The target is a flavodoxin family protein from Phoenicibacter congonensis: MSLISIICGSPREEGRCQCFASGVFEEKIAMNPDSEVALVSIADMDICGCDGCDGCKDDFECVIDDDMPDIMEYFRESDELIIVSPIYMAGVPSQFKAVLDRLQPLFWEDVRHGEMKPAEVHLFGEGKDPYGSDGAVLSIKSALHVAGYEVKNVELHIN

The starting nanobody, numbered sequentially: QVQLQESGGGLVQAGSSLRLACAATGSDGIIDFMGWYRQAPGKQRGMVAIIDIDGDTYYADSVKGRFTISRDNAKNTVYLQMNSLKPEDTATYYCHAAEGETRPGITTTSNYWGQGTQVTVSS

Co-folded model of the target and the binder:
């Protein structure tokens, strides 16, 4: 049985990202009735930034006691990953960047040298930023590669 | 543990109607989606129709306008009204339920299947 996970990195409980993520969730359930499907929204989660302590180096578990372990489960266990995020200041929201940084245990575990699993990325923005979306894309691709995901598709949803 | 019980299948002539029913019991959560899938011999199982808890519906193109899915949330029961049946509708019809489990920020699904009911449409 496969697991398909949608990770919504918006800090807002409602809006374009949450609406889109909910739509993908419903679509994946309908089209994949033999798969478990998870929708993960970080909006009200307590996720601290990585403090660079290396406490996860030997046992691959972060020492920080917050909500990140709940999210880490989906990065470890999914067979397909869908990222939905707004563009904030040419990057991802700081709350989502904390999630991406907190994938550090998977770097020490050397997941990136195993079999890669597919991911797709959906970014939402206003379209007038002279620096665009490249920083958000690179940040997500770099972190997902560490977590064992190859980004197959990036869609930009610009007003 | 959700258990699904199907009824209403049978052998009918082309152009006839059938109504399938599926009752879910044993849920300790919310059944977010219920639906019908079908499998003919040698084919993969395919979506026929699904309905969510709000009553929003989705249909395979091959059944649009002929089949109608409906749901009684109080009974956790889904119905499939099948009109203008064709020989190509011949299949085993499976009830499906997706039970949602929610914790802060995370919604997941668990999938449950009925044993199937045979629909055979003769020409």

Every structure and binding effect described here is computed, not measured.

## Variant 1

Q: The binder's Y58 (CDR2) hydrogen-bonds to target E26, and A98 (CDR3) grazes target I29. Does Y58R+A98V strengthen binding?

A: Yes, predicted binding strengthens. R58 forms a salt bridge with target E27, and V98 rests against I29. Both plausibly suit a helix offering acidic and hydrophobic side chains. This becomes the template for further swaps.

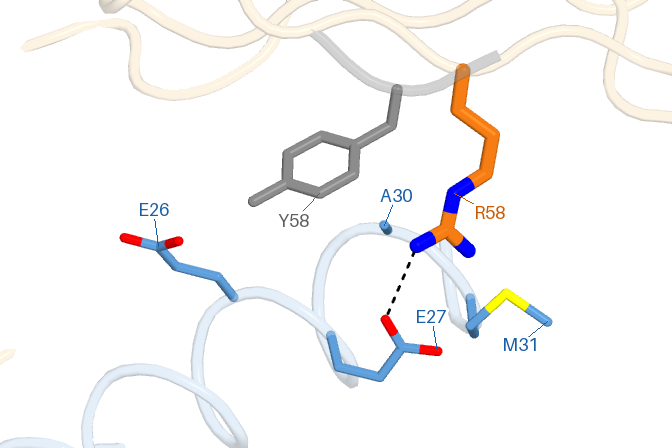
Y58R beside target E26, E27, A30 and M31, with the old side chain gray, the new orange and the target blue. Throughout, dashed lines are the polar contacts of just the one model drawn; some don't hold up in repeat predictions, and the text doesn't count them.

## Variant 2

Q: In CDR3, G105 pairs backbones with target S41, and T108 lies against target A38 and Y74. How does G105D+T108D change affinity?

A: It is predicted to fall sharply. The binder finds no reliable placement. Added charge may disturb the backbone pairing, though either swap could be responsible.

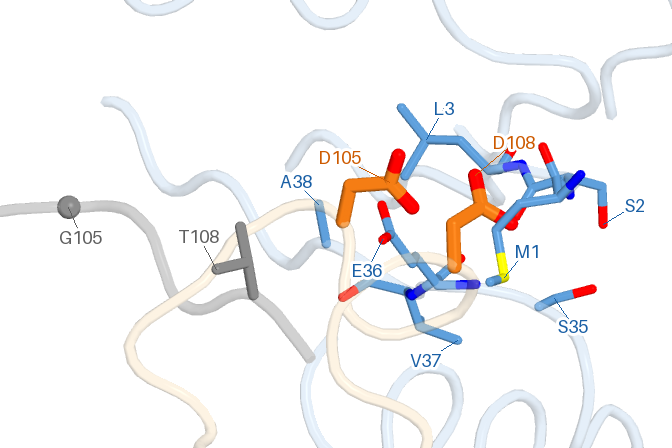
G105D+T108D laid onto the template's pose, with target S35 through A38.

## Variant 3

Q: R58 holds target E27, while N111 (CDR3) hydrogen-bonds to the backbone of target P33 and S35. Would R58K+N111D impair recognition?

A: Yes, severely in the model. K58 keeps its charge but finds no lasting partner, and D111 only brushes the loop. Aspartate cannot donate asparagine's side-chain hydrogen bonds, and target D34 and E36 may repel it.

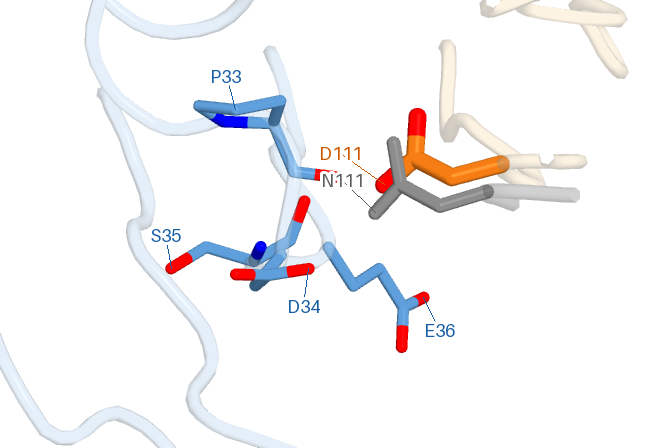
N111D beside target P33, D34, S35 and E36.

## Variant 4

Q: I50 (CDR2) sits against target A30, and V98 against target I29. Does I50T+V98L strengthen binding?

A: No, predicted binding gets much weaker. T50 loses A30, L98 hardly reaches I29, and the binder's F33 leaves the helix. The hydrophobic fit here seems sensitive to shape.

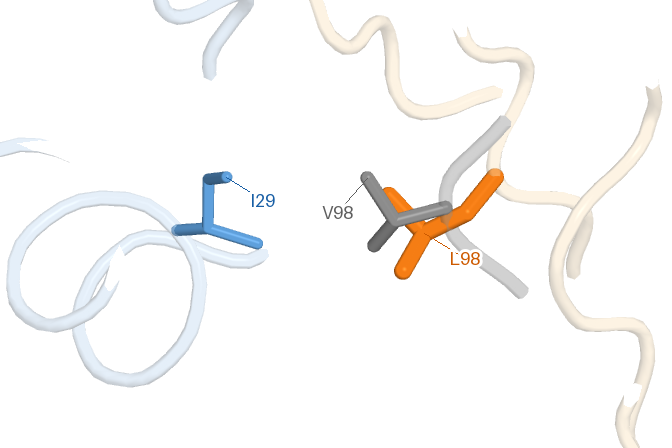
V98L beside target I29.

## Variant 5

Q: In CDR3, T102 has no steady partner, while T107 touches target F25 and pairs backbones with target L39. How does T102I+T107I change affinity?

A: It is predicted to rise. I107 keeps those contacts and also packs against L39, whereas I102 stays unengaged. Better hydrophobic cover at 107 is the likelier explanation. Both swaps enter the template.

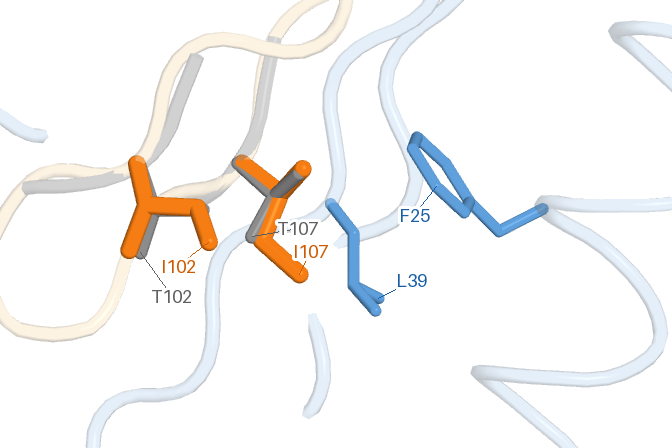
T102I+T107I with target F25 and L39.

## Variant 6

Q: F33 (CDR1) leans on target E26 and I29. T109 (CDR3) touches target F25 and I29 and hydrogen-bonds to target V37's backbone through both backbone and side chain. Would F33L+T109F impair recognition?

A: Yes, predicted recognition suffers badly. L33 disengages, and F109 retains packing and backbone pairing but lacks the hydroxyl bond. The binder's Y37 and I50 also lose contacts, suggesting that the ring displaces it.

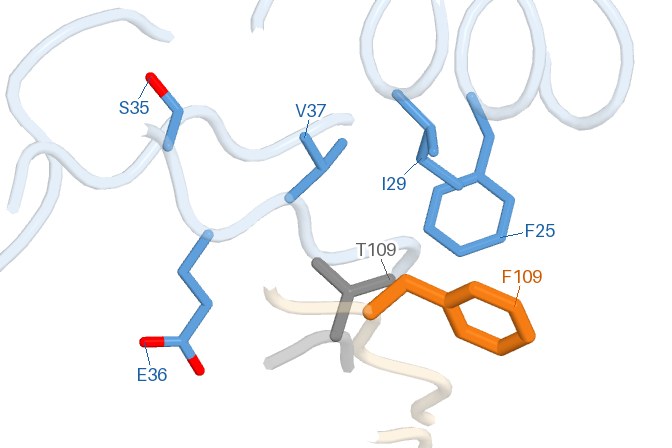
T109F beside target F25, I29 and V37.

## Variant 7

Q: H96 touches target P33 and hydrogen-bonds to its backbone, while T108 contacts target A38 and Y74. Does H96Y+T108V strengthen binding?

A: No, modelled binding weakens greatly. Y96 still touches P33 but loses the hydrogen bond, and V108 loses Y74. Both sites may prefer compact polar groups.

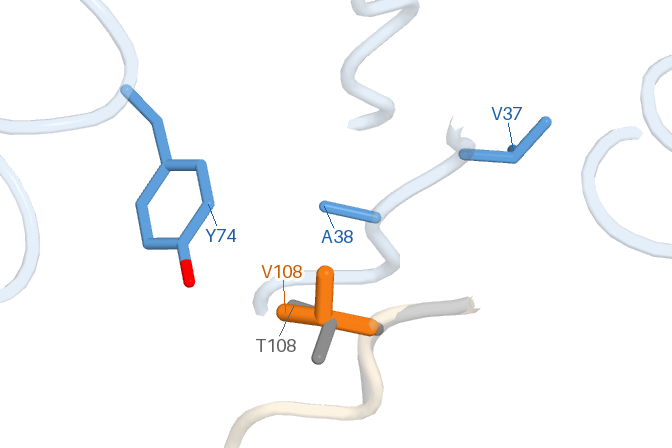
T108V beside target V37, A38 and Y74.

## Variant 8

Q: F33 rests on target E26 and I29, and G100 (CDR3) makes no lasting contact. How does F33Y+G100L change affinity?

A: Predicted affinity rises. Y33 only skims the helix, but L100 reaches target F25, and the binder's Y37 gains a hydrogen bond to target A30's backbone. Extra cover over F25 may explain the gain. The template takes both swaps.

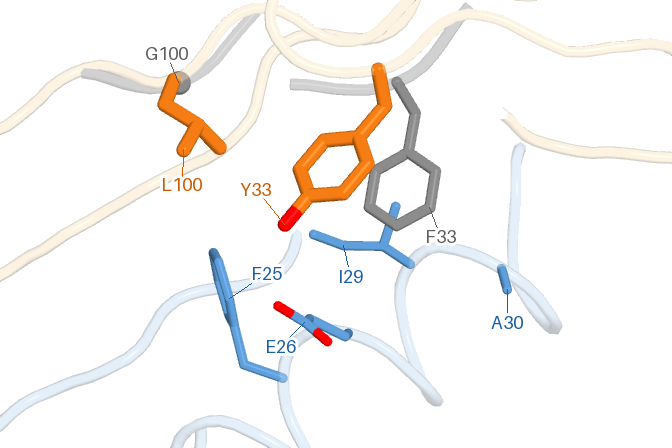
F33Y+G100L beside target F25, E26, I29 and A30.

## Variant 9

Q: V98 contacts target I29, and G105 pairs with target S41. Would V98L+G105N impair recognition?

A: Yes, the model expects poorer recognition. L98 keeps I29, and N105 adds hydrogen bonds to the backbone of target S41 and A43 and touches target M45. However, the binder's Y37 and H96 lose hydrogen bonds, perhaps outweighing those gains.

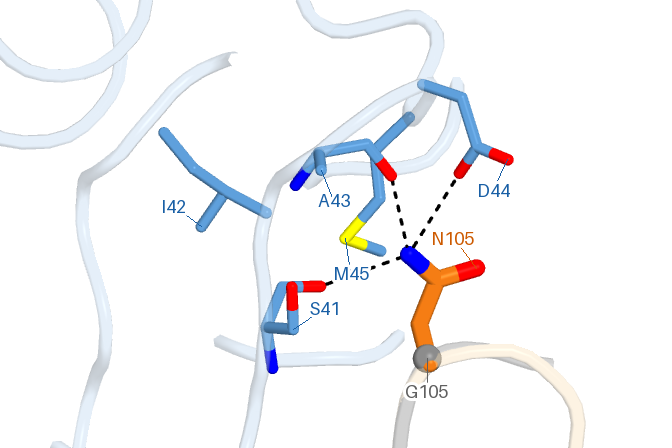
G105N beside target S41, A43 and M45.

## Variant 10

Q: I50 touches target A30, and R103 (CDR3) hydrogen-bonds to target Y74. Does I50V+R103T strengthen binding?

A: No, computed binding gets weaker. Neither shorter side chain holds a partner, and R58's salt bridge disappears too. Reach seems to matter at both positions.

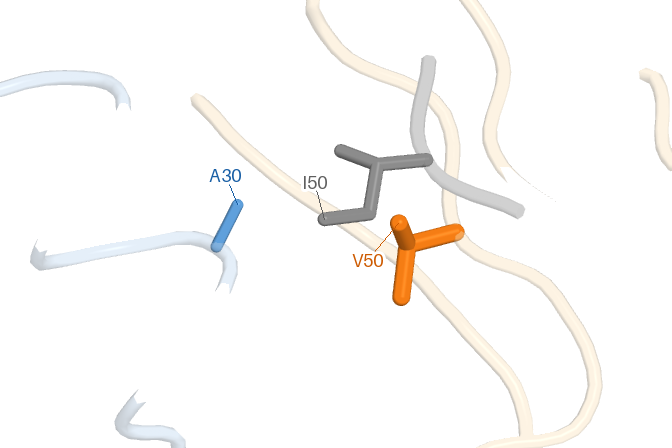
I50V beside target A30.

## Variant 11

Q: I107 covers target F25 and L39, and N111 hydrogen-bonds to target S35's backbone. How does I107Y+N111H change affinity?

A: Predicted affinity drops. Y107 preserves its contacts and H111 adds target P33, but framework residues Y37 and W113 lose hydrogen bonds to target A30 and D34. The bulkier rings may shift the binder.

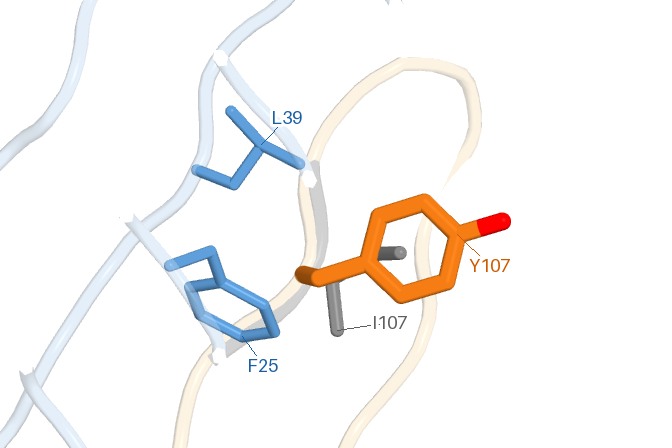
I107Y beside target F25 and L39.

## Variant 12

Q: R58 contacts target E27 and A30, while T109 touches target F25, I29 and V37. Would R58H+T109I impair recognition?

A: Yes, the predicted loss is large. H58 disengages, and I109 keeps only I29 and the backbone pairing with V37. Losing both the salt bridge and the hydroxyl bond probably explains it.

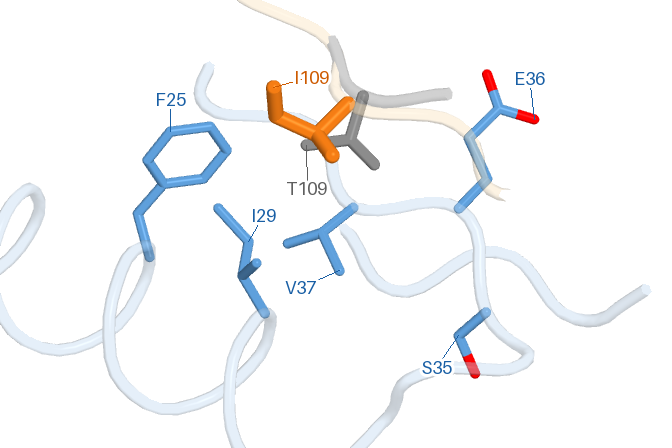
T109I beside target F25, I29 and V37.

## Variant 13

Q: L100 lies on target F25, and R103 bonds to target Y74. Does L100I+R103S strengthen binding?

A: No, binding is expected to weaken. Both contacts vanish. Serine is probably too short, and isoleucine, branching nearer the backbone than leucine, may miss the ring.

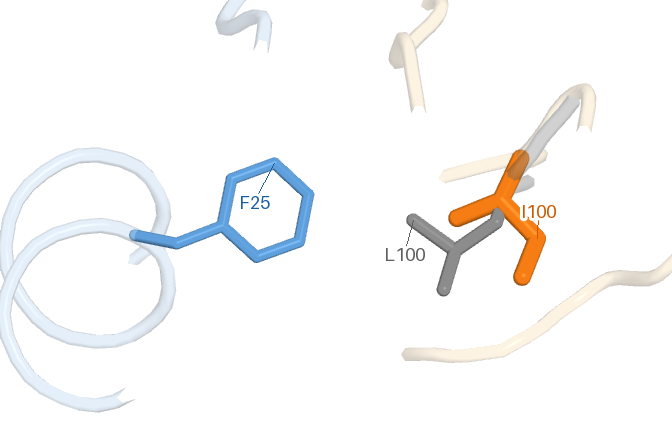
L100I beside target F25.

## Variant 14

Q: G105 and T109 pair backbones with target S41 and V37 respectively. How does G105R+T109L change affinity?

A: Computed affinity falls steeply, and no dependable pose emerges. Enlarging both ends of the paired stretch may prevent it from lying against the target's strand.

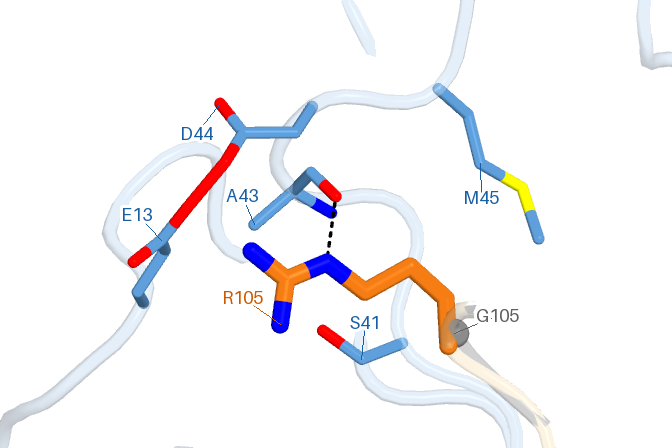
G105R with target E13, S41, A43, D44 and M45.

## Variant 15

Q: I107 touches target F25 and L39, and T108 touches target A38 and Y74. Would I107L+T108D impair recognition?

A: No, predicted recognition holds about steady, and the template stays. L107 keeps the same partners, while D108 trades A38 for a hydrogen bond to Y74. Aspartate can thus fit at 108, which points toward G105D as the trouble in variant 2.

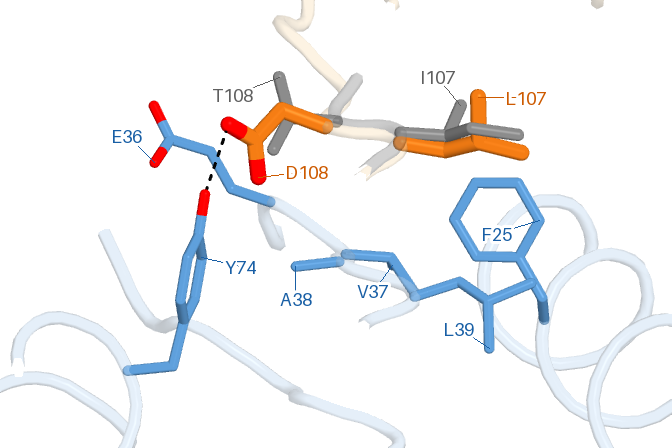
I107L+T108D beside target F25, A38, L39 and Y74.

## What the target wants

The best design carries F33Y+Y58R+A98V+G100L+T102I+T107I. It is predicted to bind far better than the start, with a confidently modelled interface: QVQLQESGGGLVQAGSSLRLACAATGSDGIIDYMGWYRQAPGKQRGMVAIIDIDGDTRYADSVKGRFTISRDNAKNTVYLQMNSLKPEDTATYYCHAVELEIRPGIITTSNYWGQGTQVTVSS

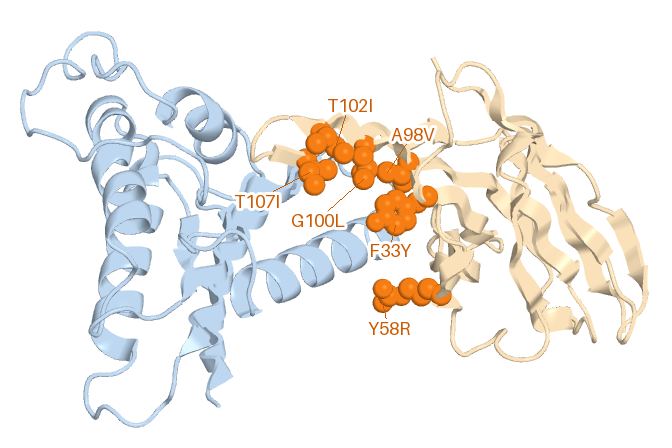
The final complex, with the target pale blue, the binder pale orange and the changed side chains as orange spheres.

The predictions favor a CDR3 that pairs backbones with the target's strand, using glycine at 105, isoleucine or leucine at 107, and threonine with its hydroxyl at 109. Hydrophobic binder residues cover the target's nonpolar spots: L100 and I107 on F25, V98 on I29, I50 on A30, and I106 on V40, M45 and Y74.

Around these, the models favor long arginines at 58 and 103, reaching target E27 and Y74, and a small polar residue at 108. The binder's Y37, H96, N111 and W113 hold the target's stretch from A30 to S35.

The predictions argue against charge at 105, hydrophobic replacements at 109, aspartate at 111, and shorter side chains at 50, 58 or 103. Because the swaps came in pairs, each single-position preference remains an inference.